The target was a toxin of the type II toxin-antitoxin RelE/ParE family, from Pasteurellaceae. The site was a largely helical surface, with leucines, alanines and a tyrosine in the middle and lysines and arginines around the rim.

The target's sequence: MRIFKTKAFNKFAQKNHILDSELLEAVVRAEQGLIDTDLGGAIIKQRIAREGQGRSGGFRSFIFYRINENSYFVAGISKNARNNISAQELAALKKLAKAYAALTPQQIELQIQNRLFIEVLPEGKHE

The starting design, a minibinder of 86 residues: MNIDEYDELMDRLMEKNDDEMFLVFLLLELLFQYAVNGDKESYEEAKRKFIEYIKSKDVDFDDEDIDRLLEFIEELGERIIKAQKR

Predicted starting complex, target first:
Amino acid sequence: MRIFKTKAFNKFAQKNHILDSELLEAVVRAEQGLIDTDLGGAIIKQRIAREGQGRSGGFRSFIFYRINENSYFVAGISKNARNNISAQELAALKKLAKAYAALTPQQIELQIQNRLFIEVLPEGKHE
Amino acid sequence: MNIDEYDELMDRLMEKNDDEMFLVFLLLELLFQYAVNGDKESYEEAKRKFIEYIKSKDVDFDDEDIDRLLEFIEELGERIIKAQKR
């Protein structure tokens, strides 16, 4: 299974100093059946565990989980800003997940080449 | 607008208000994916809704940011539609 960040989520992660290893851990928990919230339509909400903050406070990520054997971090929220998304935001996420499901491998590769999808890789595998 | 100028715009917009940018970025992504999929009807509808949203009083954009964002959307749409005619 390949794991990506969208460009917008990558900006969110950079701004908040969220590491690829922390994103990978959130997906590993989902693979073990530890899903914080299942929003339906292949969308899950996962807490991002942060070093030095423990398990309280932090970030929530919205993931398109296992769409055509890929998973995508598409948006995030800081718990300090808000606890949940609006109905309008959820509706947009659901439409977006359907659009992602329609992507061909060629269309996915094009978006990687244009830095619209940034792959999350195990440590030392970026090359 | 090229991808690097878009990156700078995204950074500037995110500094203003993360909560408002959550939906903006979702709608931008949706617009882009419909264009990539060649779904012209969904693209035009998403574009109309996006423009309506960023011009509403629910977002705090100045006129320069709105103009740059609309310019990016128009350029992106033209490029993708041209590519599909090939």
């Amino acid at each position: 299974m390949r794991i990506f960040k969208t460009k917008a989520f990558n900006k969110f992660a950079q701004k908040n100093h969220i590491l690829d290893s922390e994103l990978l851990e959130a997906v590993v928990r989902a693979e073990q059946g530890l899903i914080d919230t299942d929003l339906g339509g292949a969308i899950i909400k996962q807490r991002i565990a942060r070093e030095g903050q423990g398990r309280s406070g932090g970030f929530r990520s919205f993931i398109f989980y296992r769409i055509n054997e890929n998973s995508y971090f598409v948006a995030g929220i800081s718990k300090n800003a808000r606890n949940n998304i609006s109905a309008q935001e959820l509706a947009a996420l659901k439409k977006l997940a359907k659009a992602y499901a329609a992507l061909t491998p060629q269309q996915i590769e094009l978006q990687i080449q244009n830095r619209l999808f940034i792959e999350v890789l195990p440590e030392g595998k970026h090359e | 607008m090229n991808i690097d100028e878009y990156d700078e715009l995204m950074d500037r917009l995110m500094e203003k208000n993360d909560d408002e940018m959550f939906l903006v970025f979702l709608l931008l992504e949706l617009l882009f994916q419909y264009a990539v999929n060649g779904d012209k009807e969904s693209y035009e509808e998403a574009k109309r809704k996006f423009i309506e949203y960023i011009k509403s009083k629910d977002v705090d954009f100045d006129d320069e940011d709105i103009d740059r964002l609309l310019e990016f959307i128009e350029e992106l749409g033209e490029r993708i539609i041209k590519a599909q005619k090939r």

The binder's first helix faced target Lys7 and Lys11, while its second ran from target Lys15 and Arg82, across Leu96 and Tyr100, to Gln107. Every structure and binding effect here came from computation rather than measurement.

## Step 1, second helix

With D18E/L30Q applied, predicted binding was reduced. The binder's Glu18 lost the salt bridge that aspartate had made with target Lys15. Its Gln30 still lay against target Lys95 and Leu96, but put a polar amide on a greasy surface. Either change could have been responsible.

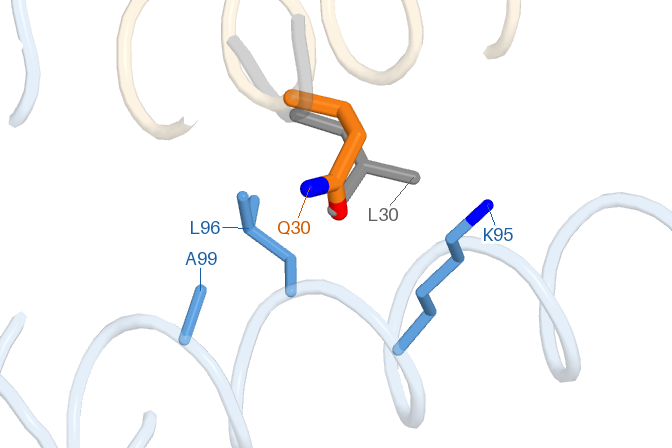
L30Q beside target Lys95, Leu96 and Ala99, with the old side chain gray, the new one orange and target residues blue. In every panel, a dashed line is a polar contact in that particular model; the text counts only contacts that most of the models share.

## Step 2, first helix

What I3S/D4R/M14E did, basically, was leave predicted binding as it was. The binder's Ser3 only grazed target Lys7, its Arg4 gave up the salt bridge to target Arg115, and its Glu14 lost methionine's packing against target Lys11 and Phe12. Apparently these contacts were dispensable.

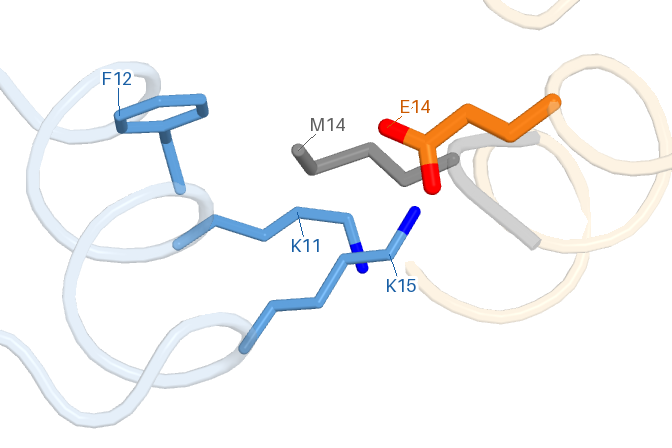
M14E with target Lys11, Phe12 and Lys15.

## Step 3, first and second helices

The Y6H/Y34R variant's modelled binding paralleled the incumbent's. The binder's His6 barely reached target Lys7, where tyrosine had packed, and its Arg34, like the tyrosine before it, only brushed target Lys95. Both positions seemed peripheral.

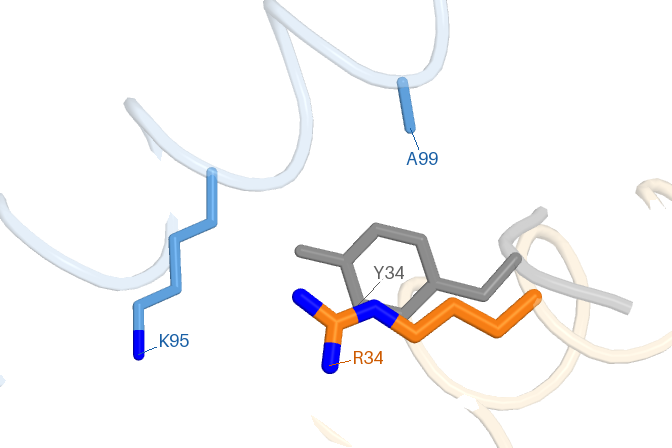
Y34R near target Lys95 and Ala99.

## Step 4, second helix

Taken as a set, L26Y/Q33H/V36N appeared to strongly disfavor binding in the prediction. No reliable complex emerged. The binder's Leu26 had nestled against target Glu89, Ala92 and Leu93, its Gln33 had hydrogen-bonded to target Gln111, and its Val36 had met target Gln107. Tyrosine may have been too bulky at 26, but nothing isolated that effect.

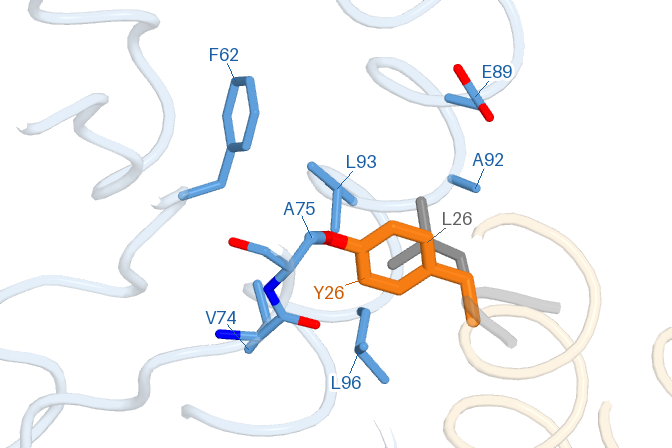
L26Y among target residues including Glu89, Ala92, Leu93 and Leu96.

## Step 5, first and second helices

After D4E/F22Y/L30F, the computed affinity was lower. The binder's Phe22 had filled a patch including target Phe62, Ala75, Ile77 and Ile85; tyrosine kept only Phe62, perhaps because its hydroxyl fitted poorly there. The binder's Phe30 traded target Lys95 for Ala92, and its Glu4 lost the bridge to target Arg115.

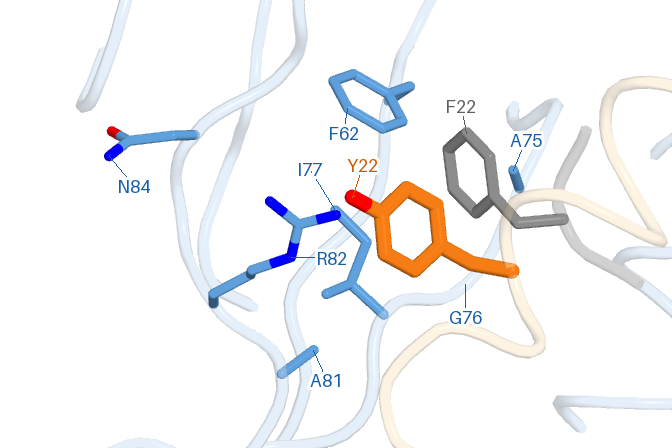
F22Y with target residues including Phe62, Ala75, Ile77 and Arg82.

## Step 6, first and second helices

With D11G/F22S/Y34F applied, binding was presumably maintained, as modelled. The binder's Gly11 surrendered a salt bridge to target Lys11, and its Phe34 made no steady contact. Its Ser22 exchanged all the ring's packing for a hydrogen bond to target Arg82, suggesting that filling that patch was optional.

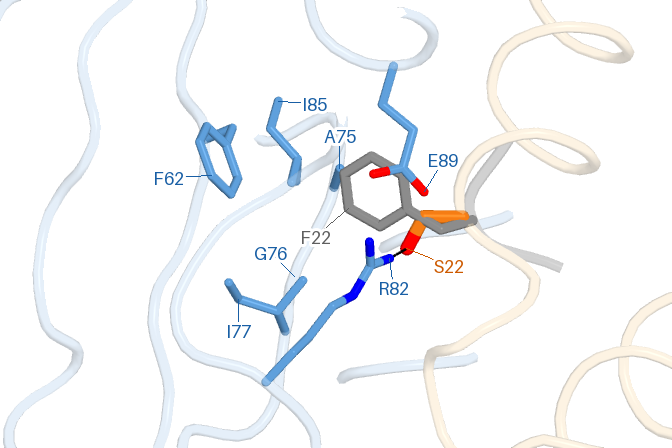
F22S with target residues including Phe62, Ile77, Arg82 and Glu89.

## Step 7, first helix

What D7Y/E15L did was leave expected binding about level. The binder's Tyr7 lacked aspartate's salt bridges to target Lys7 and Lys11, but packed against Lys7 and hydrogen-bonded to the backbone of target Arg115, possibly compensating. Binder position 15 had little contact to lose.

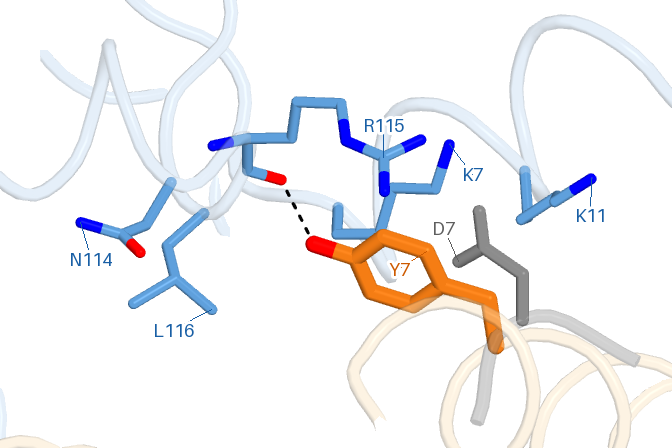
D7Y with target Lys7, Lys11, Asn114, Arg115 and Leu116.

## Step 8, second and third helices

The F22Y/Y34D/K49R variant fell far below the incumbent in predicted binding. The binder's Tyr22 packed against target Ala75, Ile77, Arg82 and Glu89, its Asp34 made no steady contact, and its Arg49 kept a positive charge near target Lys95. Tyrosine at 22 had again accompanied a loss, but the contacts did not explain its size.

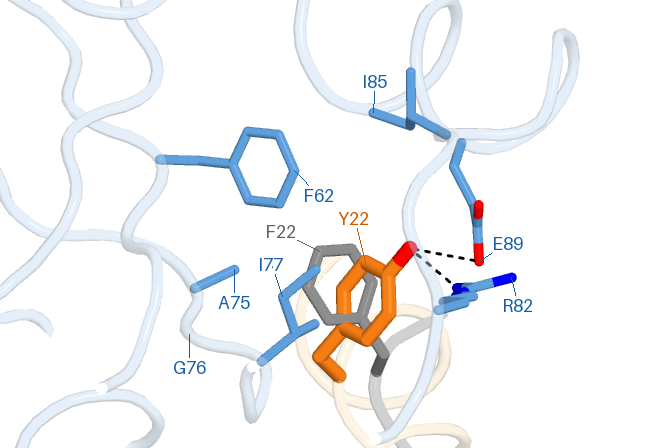
F22Y with target residues including Ala75, Ile77, Arg82 and Glu89.

## Step 9, second helix

Taken together, F22L/E29F/Q33W appeared to disfavor predicted binding severely. The complex could not be modelled with confidence. The binder's Glu29 and Gln33 had hydrogen-bonded to target Tyr100 and Gln111, respectively. Large rings plausibly removed those bonds and crowded the interface, while the part played by leucine at 22 remained unknown.

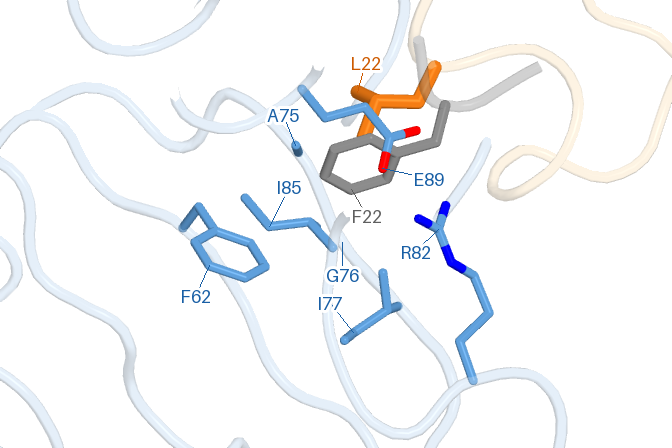
F22L with target residues including Phe62, Ala75, Ile77 and Ile85.

## Step 10, second helix

After D19E/Y34F, the computed affinity was higher, and this design became the incumbent. The binder's Glu19 packed against target Ala81, where aspartate had formed a salt bridge with target Arg82. Its Phe34 made no steady contact and had already appeared in a neutral step. That hinted at the longer acid, although the contacts offered no clear reason for the gain.

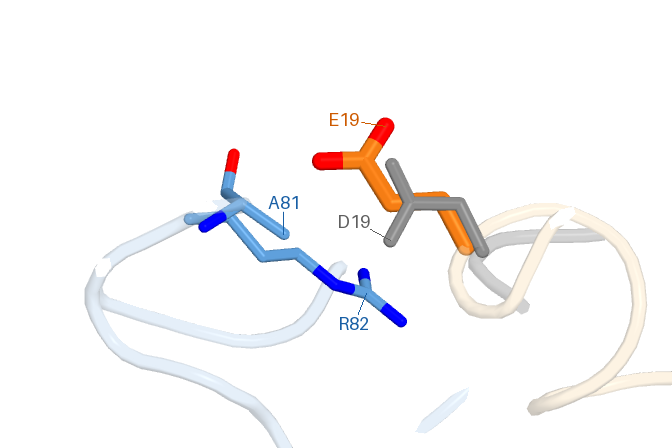
D19E beside target Ala81 and Arg82.

## Step 11, second helix

With D18E/F22I/E29D applied, predicted binding was enhanced, and all three substitutions were carried forward. The binder's Glu18 kept the bridge to target Lys15, packed against Lys15 and Phe12, and hydrogen-bonded to Asn16. Its Asp29 restored a hydrogen bond to target Tyr100 that the incumbent had lacked, while its smaller Ile22 touched only target Glu89.

Glu18 had made none of these contacts in step 1, so its value probably depended on its neighbors. Perhaps removing the ring at 22 let the helix settle differently.

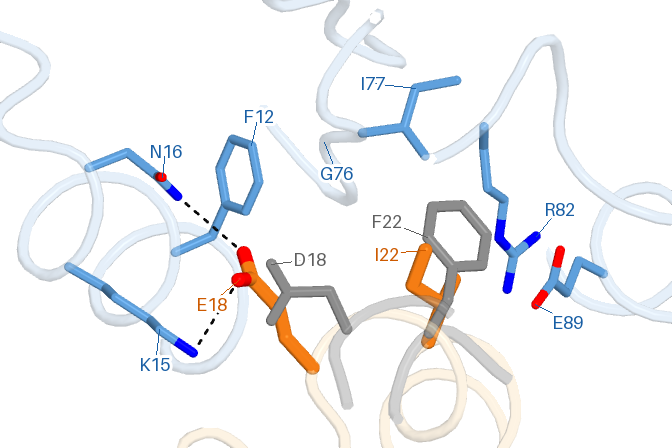
F22I and D18E with target residues including Phe12, Lys15, Asn16 and Glu89.

## Step 12, second and third helices

What I22A/L23V/E45D did was reduce modelled binding. The binder's Ala22 scarcely reached target Glu89, its Val23 still met target Gln88 and Glu89, and its Asp45 lost only a glancing contact with target Lys95. Nearby, binder Glu18 let go of target Phe12 and Asn16, so trimming side chains may have unsettled this end of the helix.

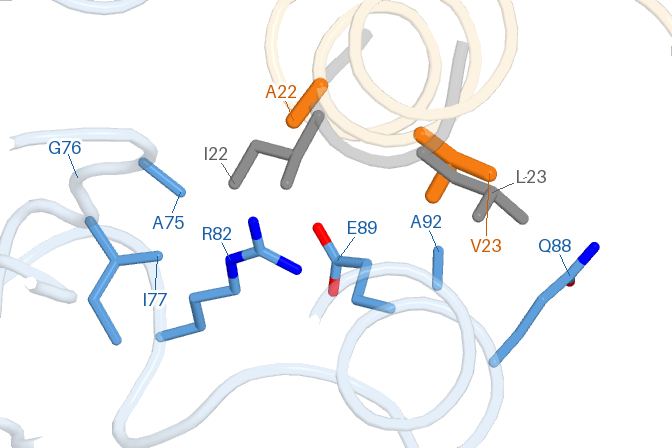
L23V and I22A with target residues including Arg82, Gln88, Glu89 and Ala92.

## Step 13, second helix

The E19W/L23H/Q33H variant badly underperformed the incumbent in predicted binding. The binder's Glu19 had by now held target Arg82 through a salt bridge and a backbone hydrogen bond; tryptophan kept neither. Its His23 stayed against target Gln88 and Glu89, but its His33 left target Tyr100 and Gln111 for Ala99 and Leu103. The whole binder shifted, plausibly from losing two polar anchors.

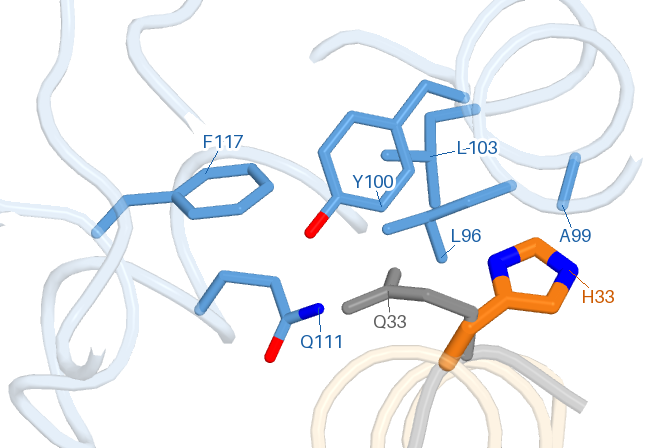
Q33H with target residues including Ala99, Tyr100, Leu103 and Gln111.

## Step 14, first and second helices

As a group, D4H/D7A/D29W appeared to weigh heavily against computed binding. No trustworthy arrangement was found. The binder lost acids that had paired with target Arg115, Lys7 and Lys11. Since its Asp4 and Asp7 had each been replaced in neutral steps, suspicion fell on forcing tryptophan against target Leu96 and Tyr100, though the combined loss of charge could also have mattered.

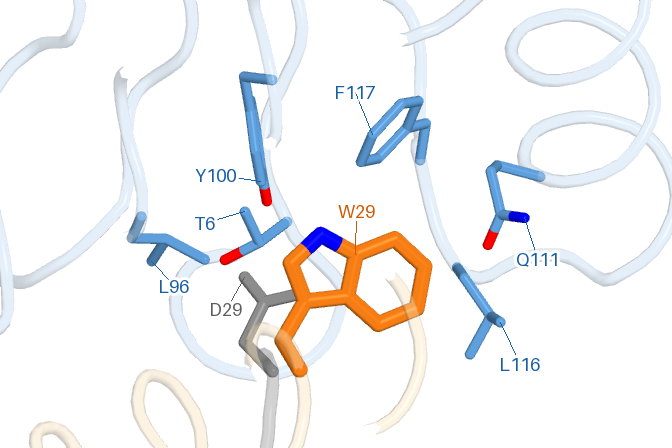
D29W with target residues including Leu96, Tyr100 and Leu116.

## Step 15, first and second helices

After D4E/Q33M/V36I, the expected affinity was much lower. The binder's Met33 packed against target Ala99, Tyr100 and Leu103, but lost the hydrogen bond to Gln111, a plausible cost. Its Ile36 kept valine's packing against target Gln107 and Gln111. Its Glu4 lost target Arg115, and the first helix loosened around target Lys7 and Ala8.

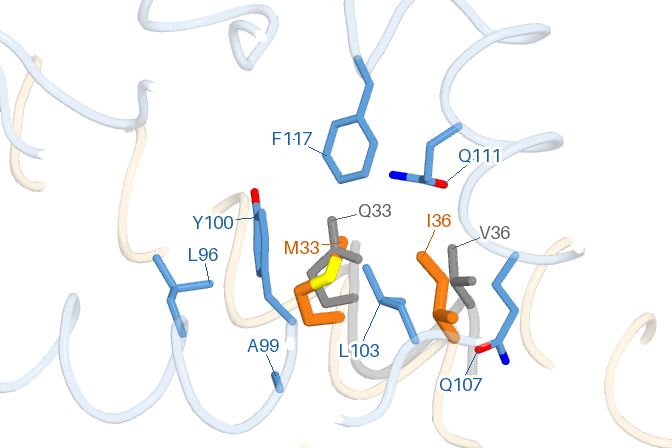
Q33M and V36I with target residues including Tyr100, Leu103, Gln107 and Gln111.

## Step 16, second helix

With L23V/D29G applied, modelled binding was sharply reduced. The binder's Val23 kept target Glu89 but lost Gln88. Its Gly29 abandoned target Tyr100 and barely met Leu96; glycine also tends to destabilize helices. As in the earlier variant with Val23, binder Glu18 lost contacts, suggesting that leucine helped seat this stretch.

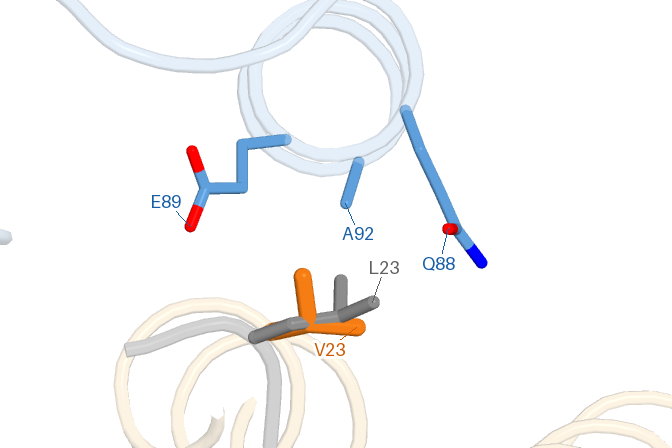
L23V with target Gln88, Glu89 and Ala92.

## Step 17, second helix

What E19D/Q33R/A35G did, basically, was leave predicted binding unchanged. The binder's Asp19 kept only the backbone hydrogen bond to target Arg82, and position 35 remained out of contact. Its Arg33 preserved both the packing against target Tyr100 and the hydrogen bond to Gln111, which may explain why it was tolerated.

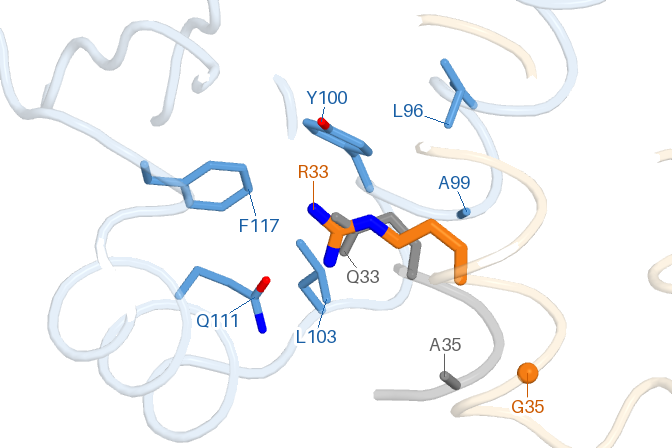
Q33R and A35G with target residues including Ala99, Tyr100 and Gln111.

## Step 18, second and fourth helices

The V36I/I81R/Q84G variant outperformed the incumbent in computed binding and replaced it. The binder's Ile36 packed against target Gln107 and Gln111, as valine had, while its Arg81 only grazed Gln107. Its Gly84 gave up packing against target Gln106 and Gln107, and binder Ile80 gained contact with Gln107, perhaps using the freed space. Ile36 had also appeared in a large loss, so it could not be credited alone.

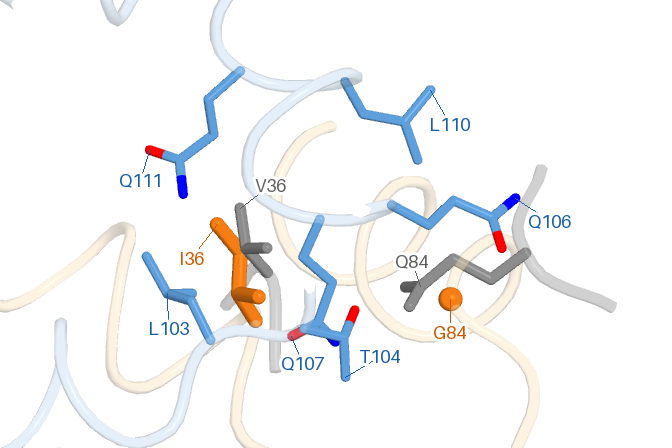
V36I and Q84G with target residues including Gln106, Gln107, Leu110 and Gln111.

## What the predictions favored

The best design carried D18E/D19E/F22I/E29D/Y34F/V36I/I81R/Q84G. Its predicted binding was far better than the starting design's, with a confidently modelled interface.

Its sequence: MNIDEYDELMDRLMEKNEEEMILVFLLLDLLFQFAINGDKESYEEAKRKFIEYIKSKDVDFDDEDIDRLLEFIEELGERIRKAGKR

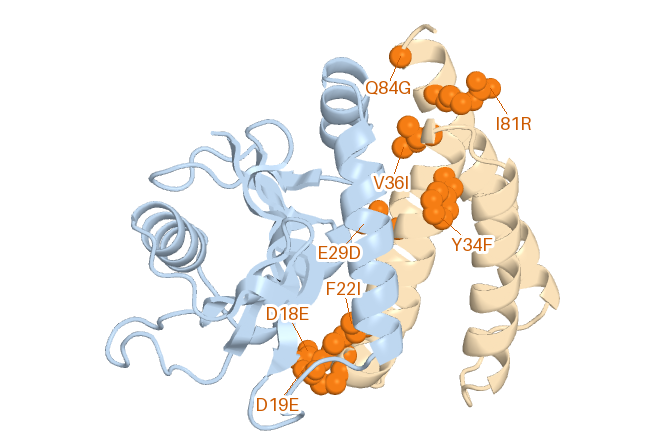
The whole final complex, with the target pale blue, the binder pale orange and side chains that differ from the start as orange spheres.

Because substitutions always came in groups, each preference was an inference. The predictions favored an interface carried by the binder's second helix. At its start, they favored acids at 18 and 19, glutamates in the best design, facing target Lys15 and Arg82. In the middle, they favored isoleucine at 22 and leucines at 23, 26 and 30, along the target helix from Gln88 to Leu96. Further on, they favored aspartate at 29 bonding to target Tyr100, glutamine or arginine at 33 bonding to target Gln111, and valine or isoleucine at 36 against target Gln107.

The binder's first helix supplied acids to the target's basic rim but tolerated several changes, and its fourth helix added packing near target Gln107 and Leu110. The predictions argued against tyrosine at binder position 22, replacing the central leucines, large rings or glycine at 29, and any side chain at 33 that gave up the hydrogen bond to target Gln111.